Engineer: The target is copper resistance protein CopC from Hyphomicrobiales: MPHFETLPGPAQKAERPILLAHAIVVRTSPAQDGVAAGNIGKVDVWYDAGIRDAFAALAVISASGERVDKRDAAIDRADPAHVSVSVNPLGPGKYTVRYRALSADGHLVSGAWDFEVRP

The starting minibinder is: QRLTPRERRLRRKIRAALRLERERQRERRAWDAWYRRQLASGRLSPADRRRLIRQHRAFVRDYRQRMRDLHEVMYAILFLEGDPASIARVLQ

Predicted complex (target, then binder):
């Protein structure tokens, strides 16, 4: 008869089941190191797992350090792995997008990517 | 005091984070209480006692990591989406 390691205890809600991988960024718009129009209106990130709606942060910063997003990061209602933030019209230059999120399985995802707007 | 739509989104995010924090704290307290009861019972073989200690240690490590992750996202929400005036209004 098999003996399981589990001792009796309070039920544990699994925010990160043993079989799930940590969440990672699988797609961005604009593309990493890509070129975008200044009038794109928004910036997007897609994760490989759903994000808890309250736990998504996404910011866009100009080369001079100015914050250019509208501080309205939100999860796409049709796709909980998709987060977007609105941006002001962008002048020419390099931009850094910073992201942080807590995936549905409770794992932190954070990082940054760059894109460029040409004259 | 009326909140803007941005301030309402910020409040929802902060409140959701605080609810999750409280839930995880309750889970930690329930595990600790159960753990102390098992140790105090005097009914554990030496092997079972070692397994229990390992299980609780693993739970505490996971709990600490998940709380660090939660707090880092809470900080990101406040810093990246809030500003001092908005945070003050939302927390009243």
């Amino acid at each position: 008869m098999p003996h399981f390691e589990t001792l009796p205890g309070p039920a544990q809600k699994a925010e990160r089941p043993i079989l799930l991988a940590h969440a990672i960024v699988v797609r961005t718009s604009p593309a990493q190191d890509g070129v975008a129009a200044g009038n794109i209106g928004k910036v997007d990130v897609w994760y490989d797992a759903g994000i808890r709606d309250a736990f998504a942060a996404l910011a866009v910063i100009s080369a001079s350090g100015e914050r250019v997003d509208k501080r309205d990061a939100a999860i796409d209602r049709a796709d909980p792995a998709h987060v977007s933030v609105s941006v002001n019209p962008l002048g020419p230059g390099k931009y850094t997008v910073r992201y942080r999120a807590l995936s549905a399985d409770g794992h932190l995802v954070s990082g940054a990517w760059d894109f460029e707007v040409r004259p | 005091q009326r909140l803007t739509p941005r301030e309402r989104r910020l409040r929802r995010k902060i409140r959701a984070a605080l609810r999750l924090e409280r839930e995880r704290q309750r889970e930690r307290r329930a595990w600790d209480a159960w753990y102390r009861r098992q140790l105090a019972s005097g009914r554990l073989s030496p092997a079972d006692r070692r397994r229990l200690i390992r299980q609780h240690r693993a739970f505490v490590r996971d709990y600490r990591q998940r709380m660090r992750d939660l707090h880092e996202v809470m900080y990101a929400i406040l810093f990246l989406e809030g500003d001092p005036a908005s945070i003050a209004r939302v927390l009243q």

Analyst: All structures and binding outcomes here are predictions, with no experiment behind them.

Engineer: What does L20D do in the binder's first helix?

Analyst: Predicted affinity is lower. Leucine rests against target F55, and with aspartate the model cannot place the binder reliably. A charged group is probably a poor partner for that aromatic ring. The starting design remains the template, the best design so far.

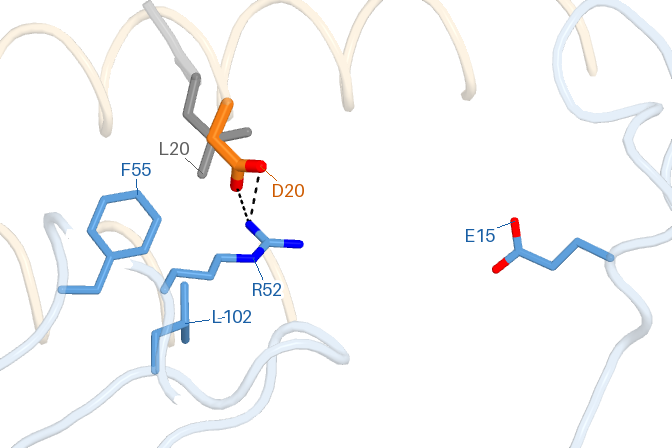
L20D, with the old side chain in gray, the new in orange, and target E15, R52, F55 and L102 in blue. Dashes in these pictures mark polar contacts in a single prediction; a bond that most other predictions lack is treated as absent in the text.

Engineer: And A16W, one turn earlier?

Analyst: The calculation disfavors it. Alanine only grazes target A54 and F55, while the tryptophan variant has no dependable binding position. There may be too little room for so large a ring.

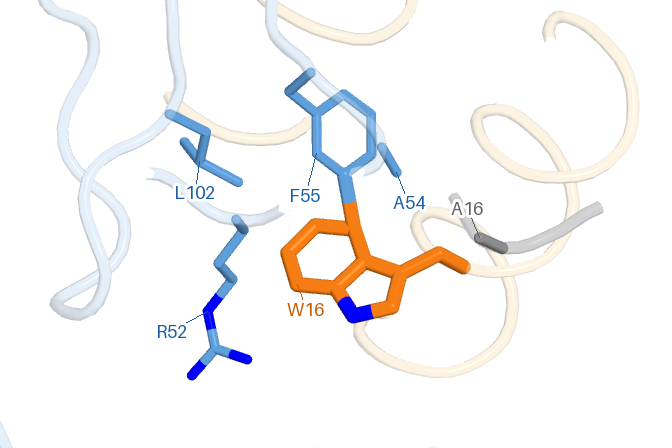
A16W beside target R52, A54, F55 and L102.

Engineer: What about D69E in the second helix?

Analyst: A predicted loss. Aspartate touches target L108 and hydrogen-bonds to its backbone; glutamate leaves the complex uncertain. Since the charge is the same, the extra length may spoil that bond's geometry.

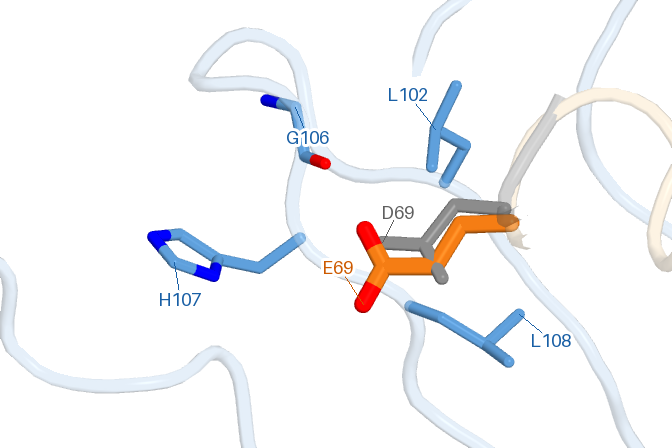
D69E near target L102, G106, H107 and L108.

Engineer: How does L80D fare?

Analyst: It is less likely to bind, by the model. Near the end of the second helix, leucine contacts target A59, and its backbone hydrogen-bonds to target R67 and R71. Aspartate yields no trustworthy arrangement, suggesting that nonpolar contact matters here despite the nearby arginines.

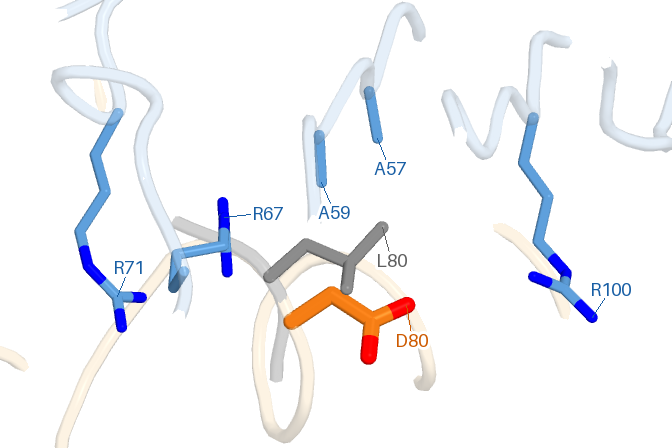
L80D laid onto the earlier design's pose, with target A57, A59, R67, R71 and R100.

Engineer: Back at binder position 69, what does D69H do?

Analyst: Predicted binding is reduced. The binder's placement becomes doubtful, so histidine's contacts cannot be read. Its ring may be unable to reproduce aspartate's bond to the target L108 backbone.

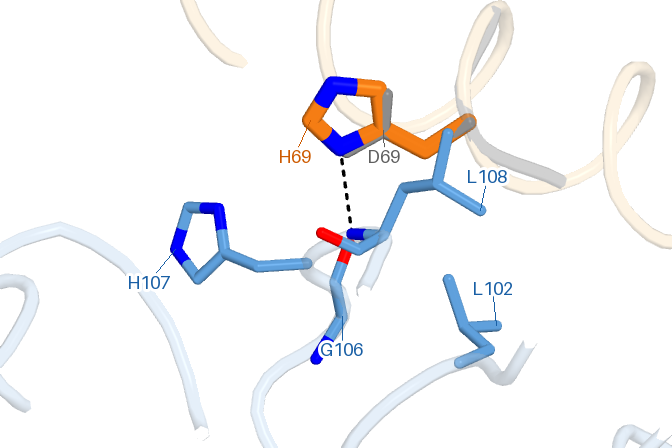
D69H with target L102, G106, H107 and L108.

Engineer: And D69F?

Analyst: Also a predicted loss, with no settled complex. Phenylalanine's side chain cannot make the hydrogen bond to target L108. Together, the three replacements suggest a need for a short hydrogen-bond acceptor.

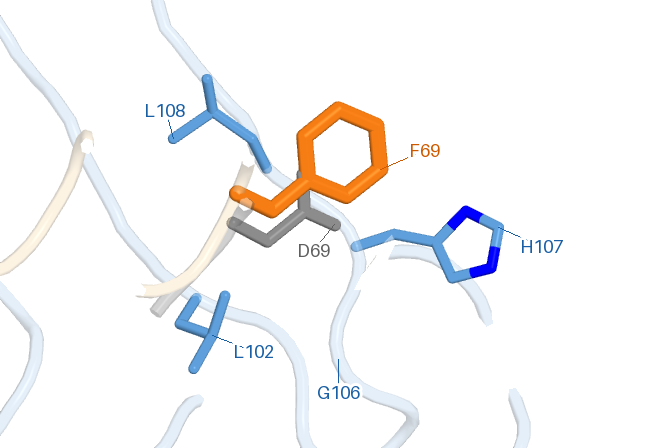
D69F alongside target L102, G106, H107 and L108.

Engineer: What happens with G82E, in the loop after the second helix?

Analyst: Predicted affinity drops. Glycine's backbone hydrogen-bonds to target R71, whereas the glutamate variant cannot be docked with confidence. Glycine allows unusual backbone angles, which this loop may need.

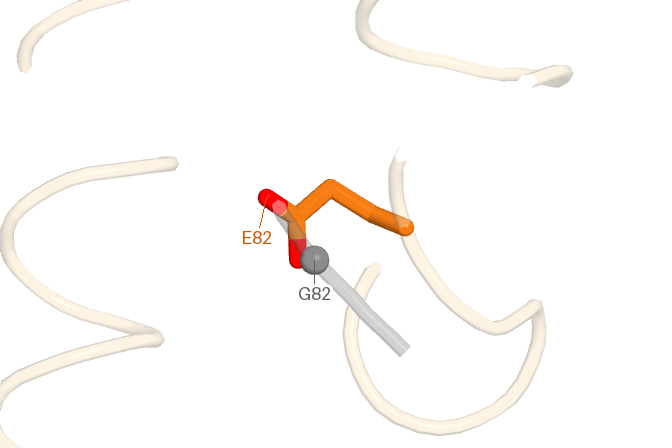
G82E, with no target residue close enough to be drawn.

Engineer: What does V73M do in the second helix?

Analyst: It brings a large predicted gain. Valine contacts target F55, A101 and L102; methionine keeps these and reaches A56, R100 and L108 too. Its long, flexible, nonpolar chain probably fills the space over the target's strands better. Elsewhere, binder A16 meets target F55 as binder L70 leaves it, and binder E81 touches target A57 and bonds to the L58 backbone. This variant becomes the template.

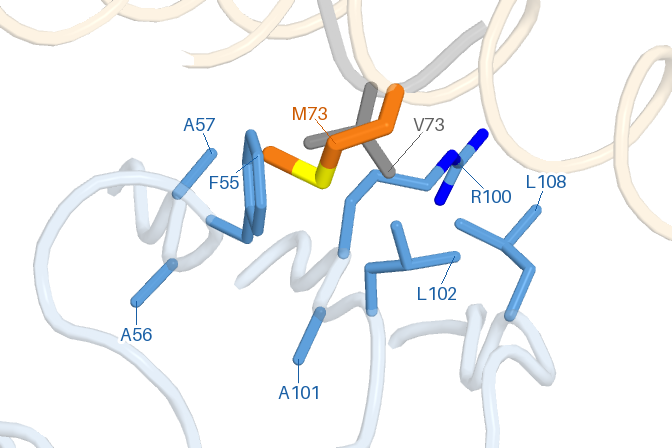
V73M among target F55, A56, A57, R100, A101, L102 and L108.

Engineer: How about E27Q in the first helix?

Analyst: Predicted binding is about unchanged. Glutamate just brushes target Q12, while glutamine lies against it and hydrogen-bonds to the backbone of target K13. Binder Q65 also meets target I18, and binder R66 trades a like-charge encounter with target R16 for a bond to its backbone. These additions bring no clear benefit, so the template keeps E27.

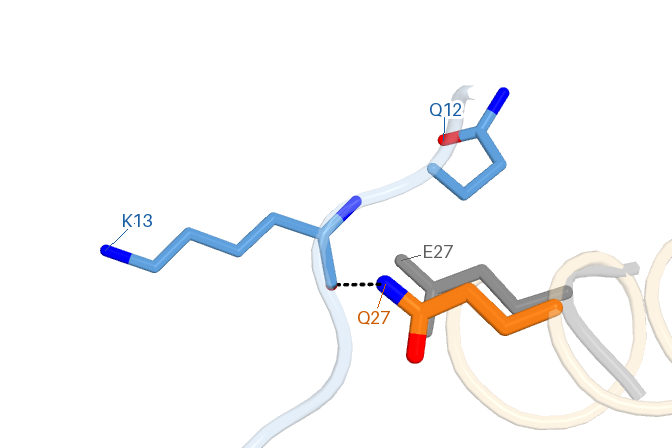
E27Q beside target Q12 and K13.

Engineer: And R66Q in the second helix?

Analyst: Predicted affinity is much lower. Arginine sits near the like charge of target R16, so a neutral residue might seem helpful, yet glutamine leaves no reliable complex. The template's contacts do not explain this.

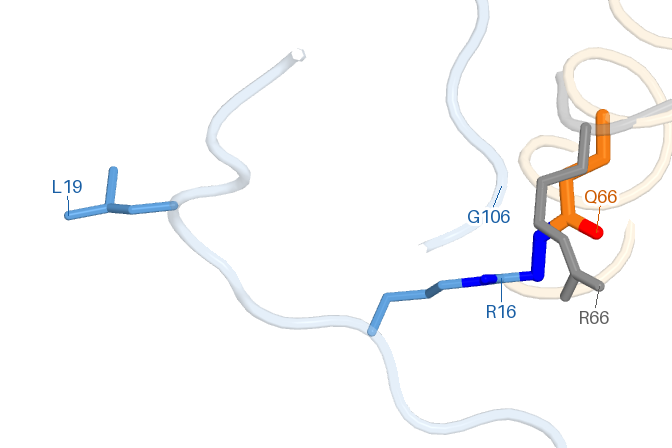
R66Q with target R16, L19 and G106.

Engineer: What does A76V do, further along that helix?

Analyst: The calculation disfavors it. Both residues touch target R100, but binder R6, A16 and M73 lose their respective contacts with target R71, F55 and L102. The branched valine may nudge the helices out of position.

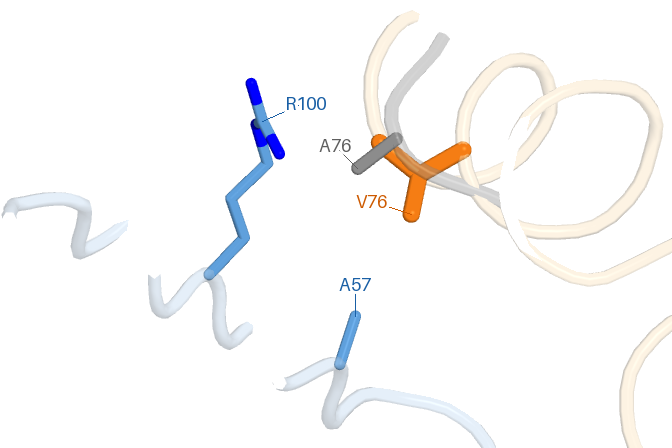
A76V next to target A57 and R100.

Engineer: And Y75K, next door?

Analyst: It is more likely to bind, by the model. Neither tyrosine nor lysine contacts the target consistently, although binder W34 picks up target L7. The effect may be indirect, and its cause is unclear. The template now carries V73M/Y75K.

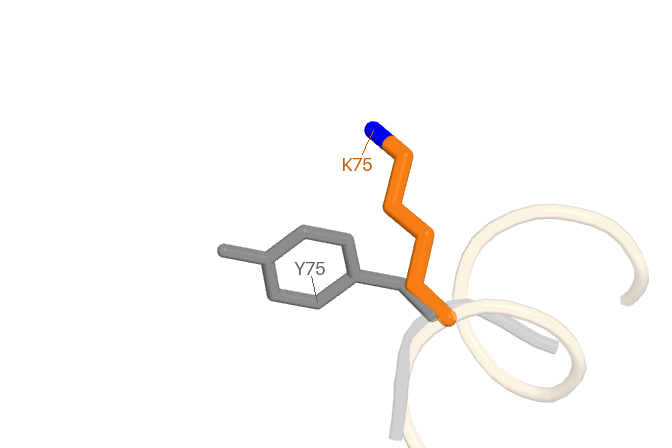
Y75K, with no target residue near enough to show.

Engineer: What about A16I in the first helix?

Analyst: A large predicted loss. Alanine touches target F55, and isoleucine adds A54. Binder W31 and M73 also gain target L7 and A57, respectively. However, binder E72 loses target L108, and binder E81 loses both target A57 and its bond to the L58 backbone. Taken with A16W, this suggests that bulk here shifts the wider interface unfavorably.

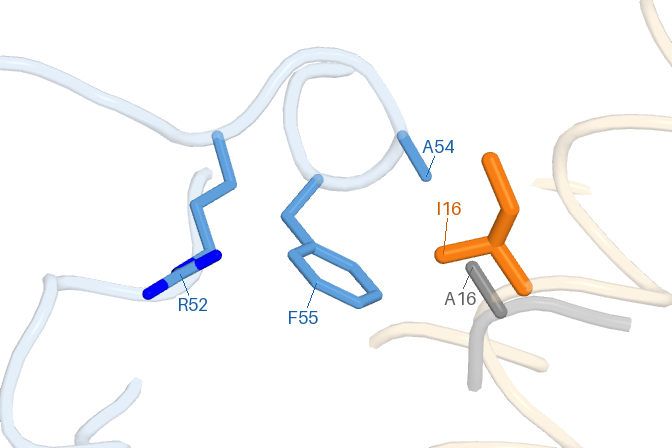
A16I near target R52, A54 and F55.

Engineer: How does R9Y fare, earlier in that helix?

Analyst: Predicted binding is reduced. Arginine forms a salt bridge with target D53 and a hydrogen bond to the A73 backbone; tyrosine only leans on target A54. New contacts from binder R6, A17 and L80 to target R71, F55 and A59, respectively, apparently cannot replace those polar links.

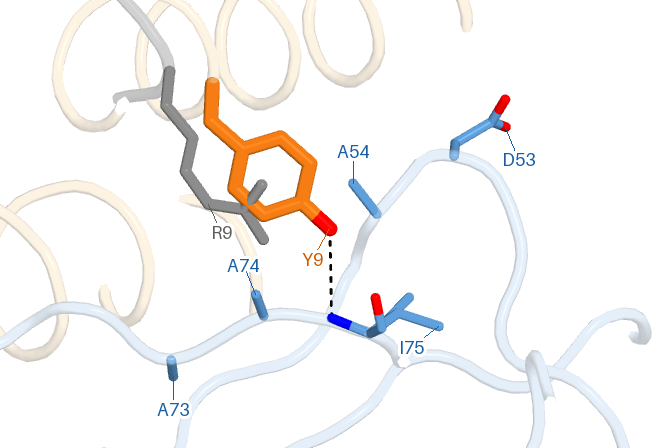
R9Y with target D53, A54, A73, A74 and I75.

Engineer: And the binder mutation K13W, one turn along?

Analyst: The calculation strongly disfavors it. Lysine lies along target A54 and hydrogen-bonds to the A56 backbone, while tryptophan gives no credible placement. A slender chain with an amine tip probably reaches backbone that a broad ring cannot.

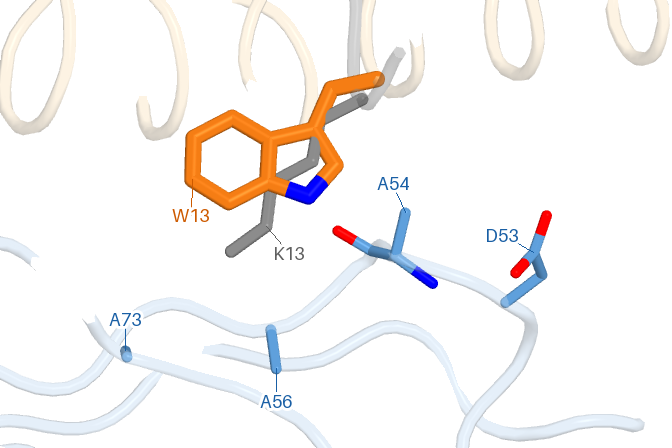
Binder K13W beside target D53, A54, A56 and A73.

Engineer: What does L80W do?

Analyst: Predicted affinity is higher. In this template, leucine touches target A57. Tryptophan spreads across target A57, L58, A59, R98, Y99 and R100, keeping the backbone bonds to R67 and R71. The backbones of binder E72 and F79 also gain bonds to target R100 and R71, respectively. This strand surface seems to suit a broad, mostly nonpolar side chain, which fits the L80D result. The mutation joins the template.

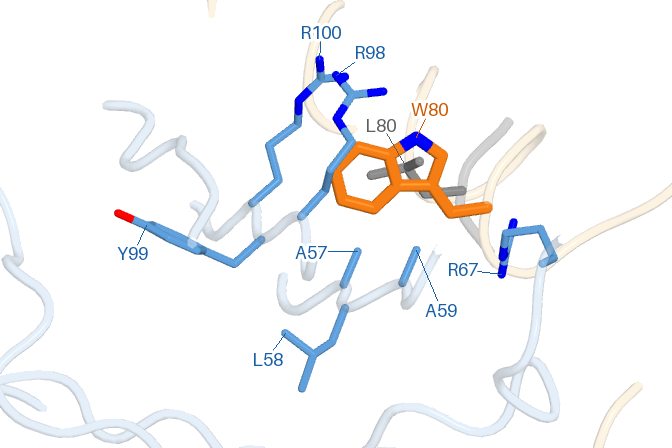
L80W with target A57, L58, A59, R67, R98, Y99 and R100.

Engineer: How about L44V, in the loop between the two helices?

Analyst: Predicted affinity is about the same. Neither side chain holds a lasting contact with the target, so this conservative swap probably has little to alter. The template keeps L44.

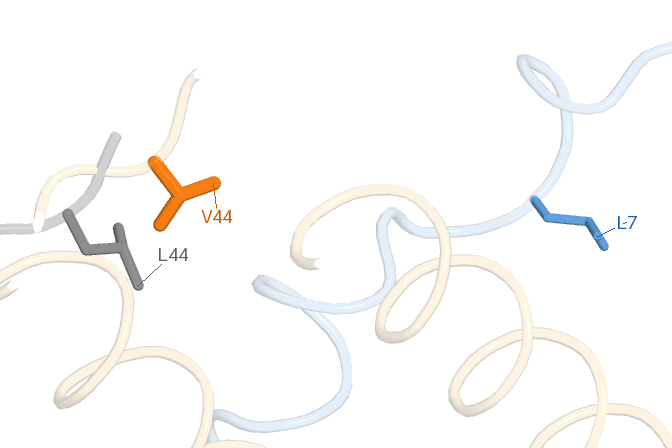
L44V shown with target L7.

Engineer: And E81Q, at the end of the second helix?

Analyst: Predicted binding is improved. In this template, glutamate only skims target R71 and A73. Glutamine hydrogen-bonds to both backbones and sits against A73. Its amide can donate hydrogen bonds to backbone carbonyls, which a carboxylate cannot, and that plausibly explains the gain. Binder K13 also gains a bond to the target D53 backbone, and the backbone of binder F79 one to target R67. The mutation is carried forward.

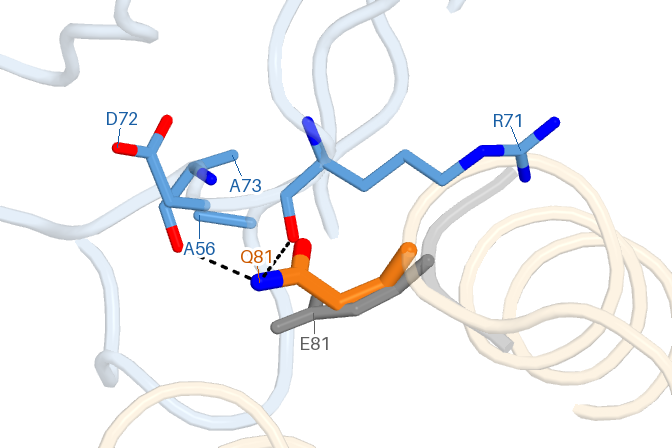
E81Q near target A56, R71, D72 and A73.

Engineer: Which design is best overall?

Analyst: V73M/Y75K/L80W/E81Q, which has a confidently predicted interface and is far more likely to bind than the start, by the model: QRLTPRERRLRRKIRAALRLERERQRERRAWDAWYRRQLASGRLSPADRRRLIRQHRAFVRDYRQRMRDLHEMMKAILFWQGDPASIARVLQ

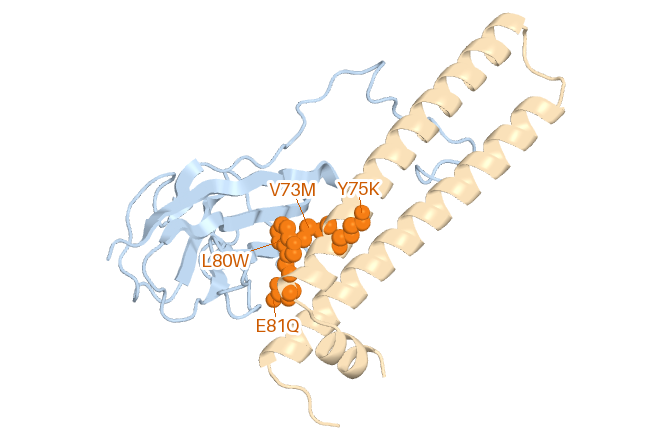
The final complex, with the target pale blue, the binder pale orange, and the side chains changed by V73M/Y75K/L80W/E81Q as orange spheres.

Engineer: What does this target want from a binder?

Analyst: The predictions favor nonpolar coverage of target F55 and the neighboring strands. On the binder, that means flexible methionine at 73, broad tryptophan at 80 and leucine at 20, with small alanines at 16 and 76 where space appears tight.

Around that core, they favor polar side chains that reach the target's backbone: lysine at binder 13, short aspartate at 69 and glutamine at 81. Binder R9 and E72 supply salt bridges to target D53 and R100. The calculation also prefers glycine at 82, lysine at 75 for unclear reasons, and arginine at 66, which meets target G106 and H107 in the final complex.

It disfavors acidic replacements at binder 20, 80 and 82, extra bulk at 16, 69 and 76, and aromatic rings in place of R9 or K13. An added local contact is no assurance of a predicted gain, especially when contacts elsewhere give way.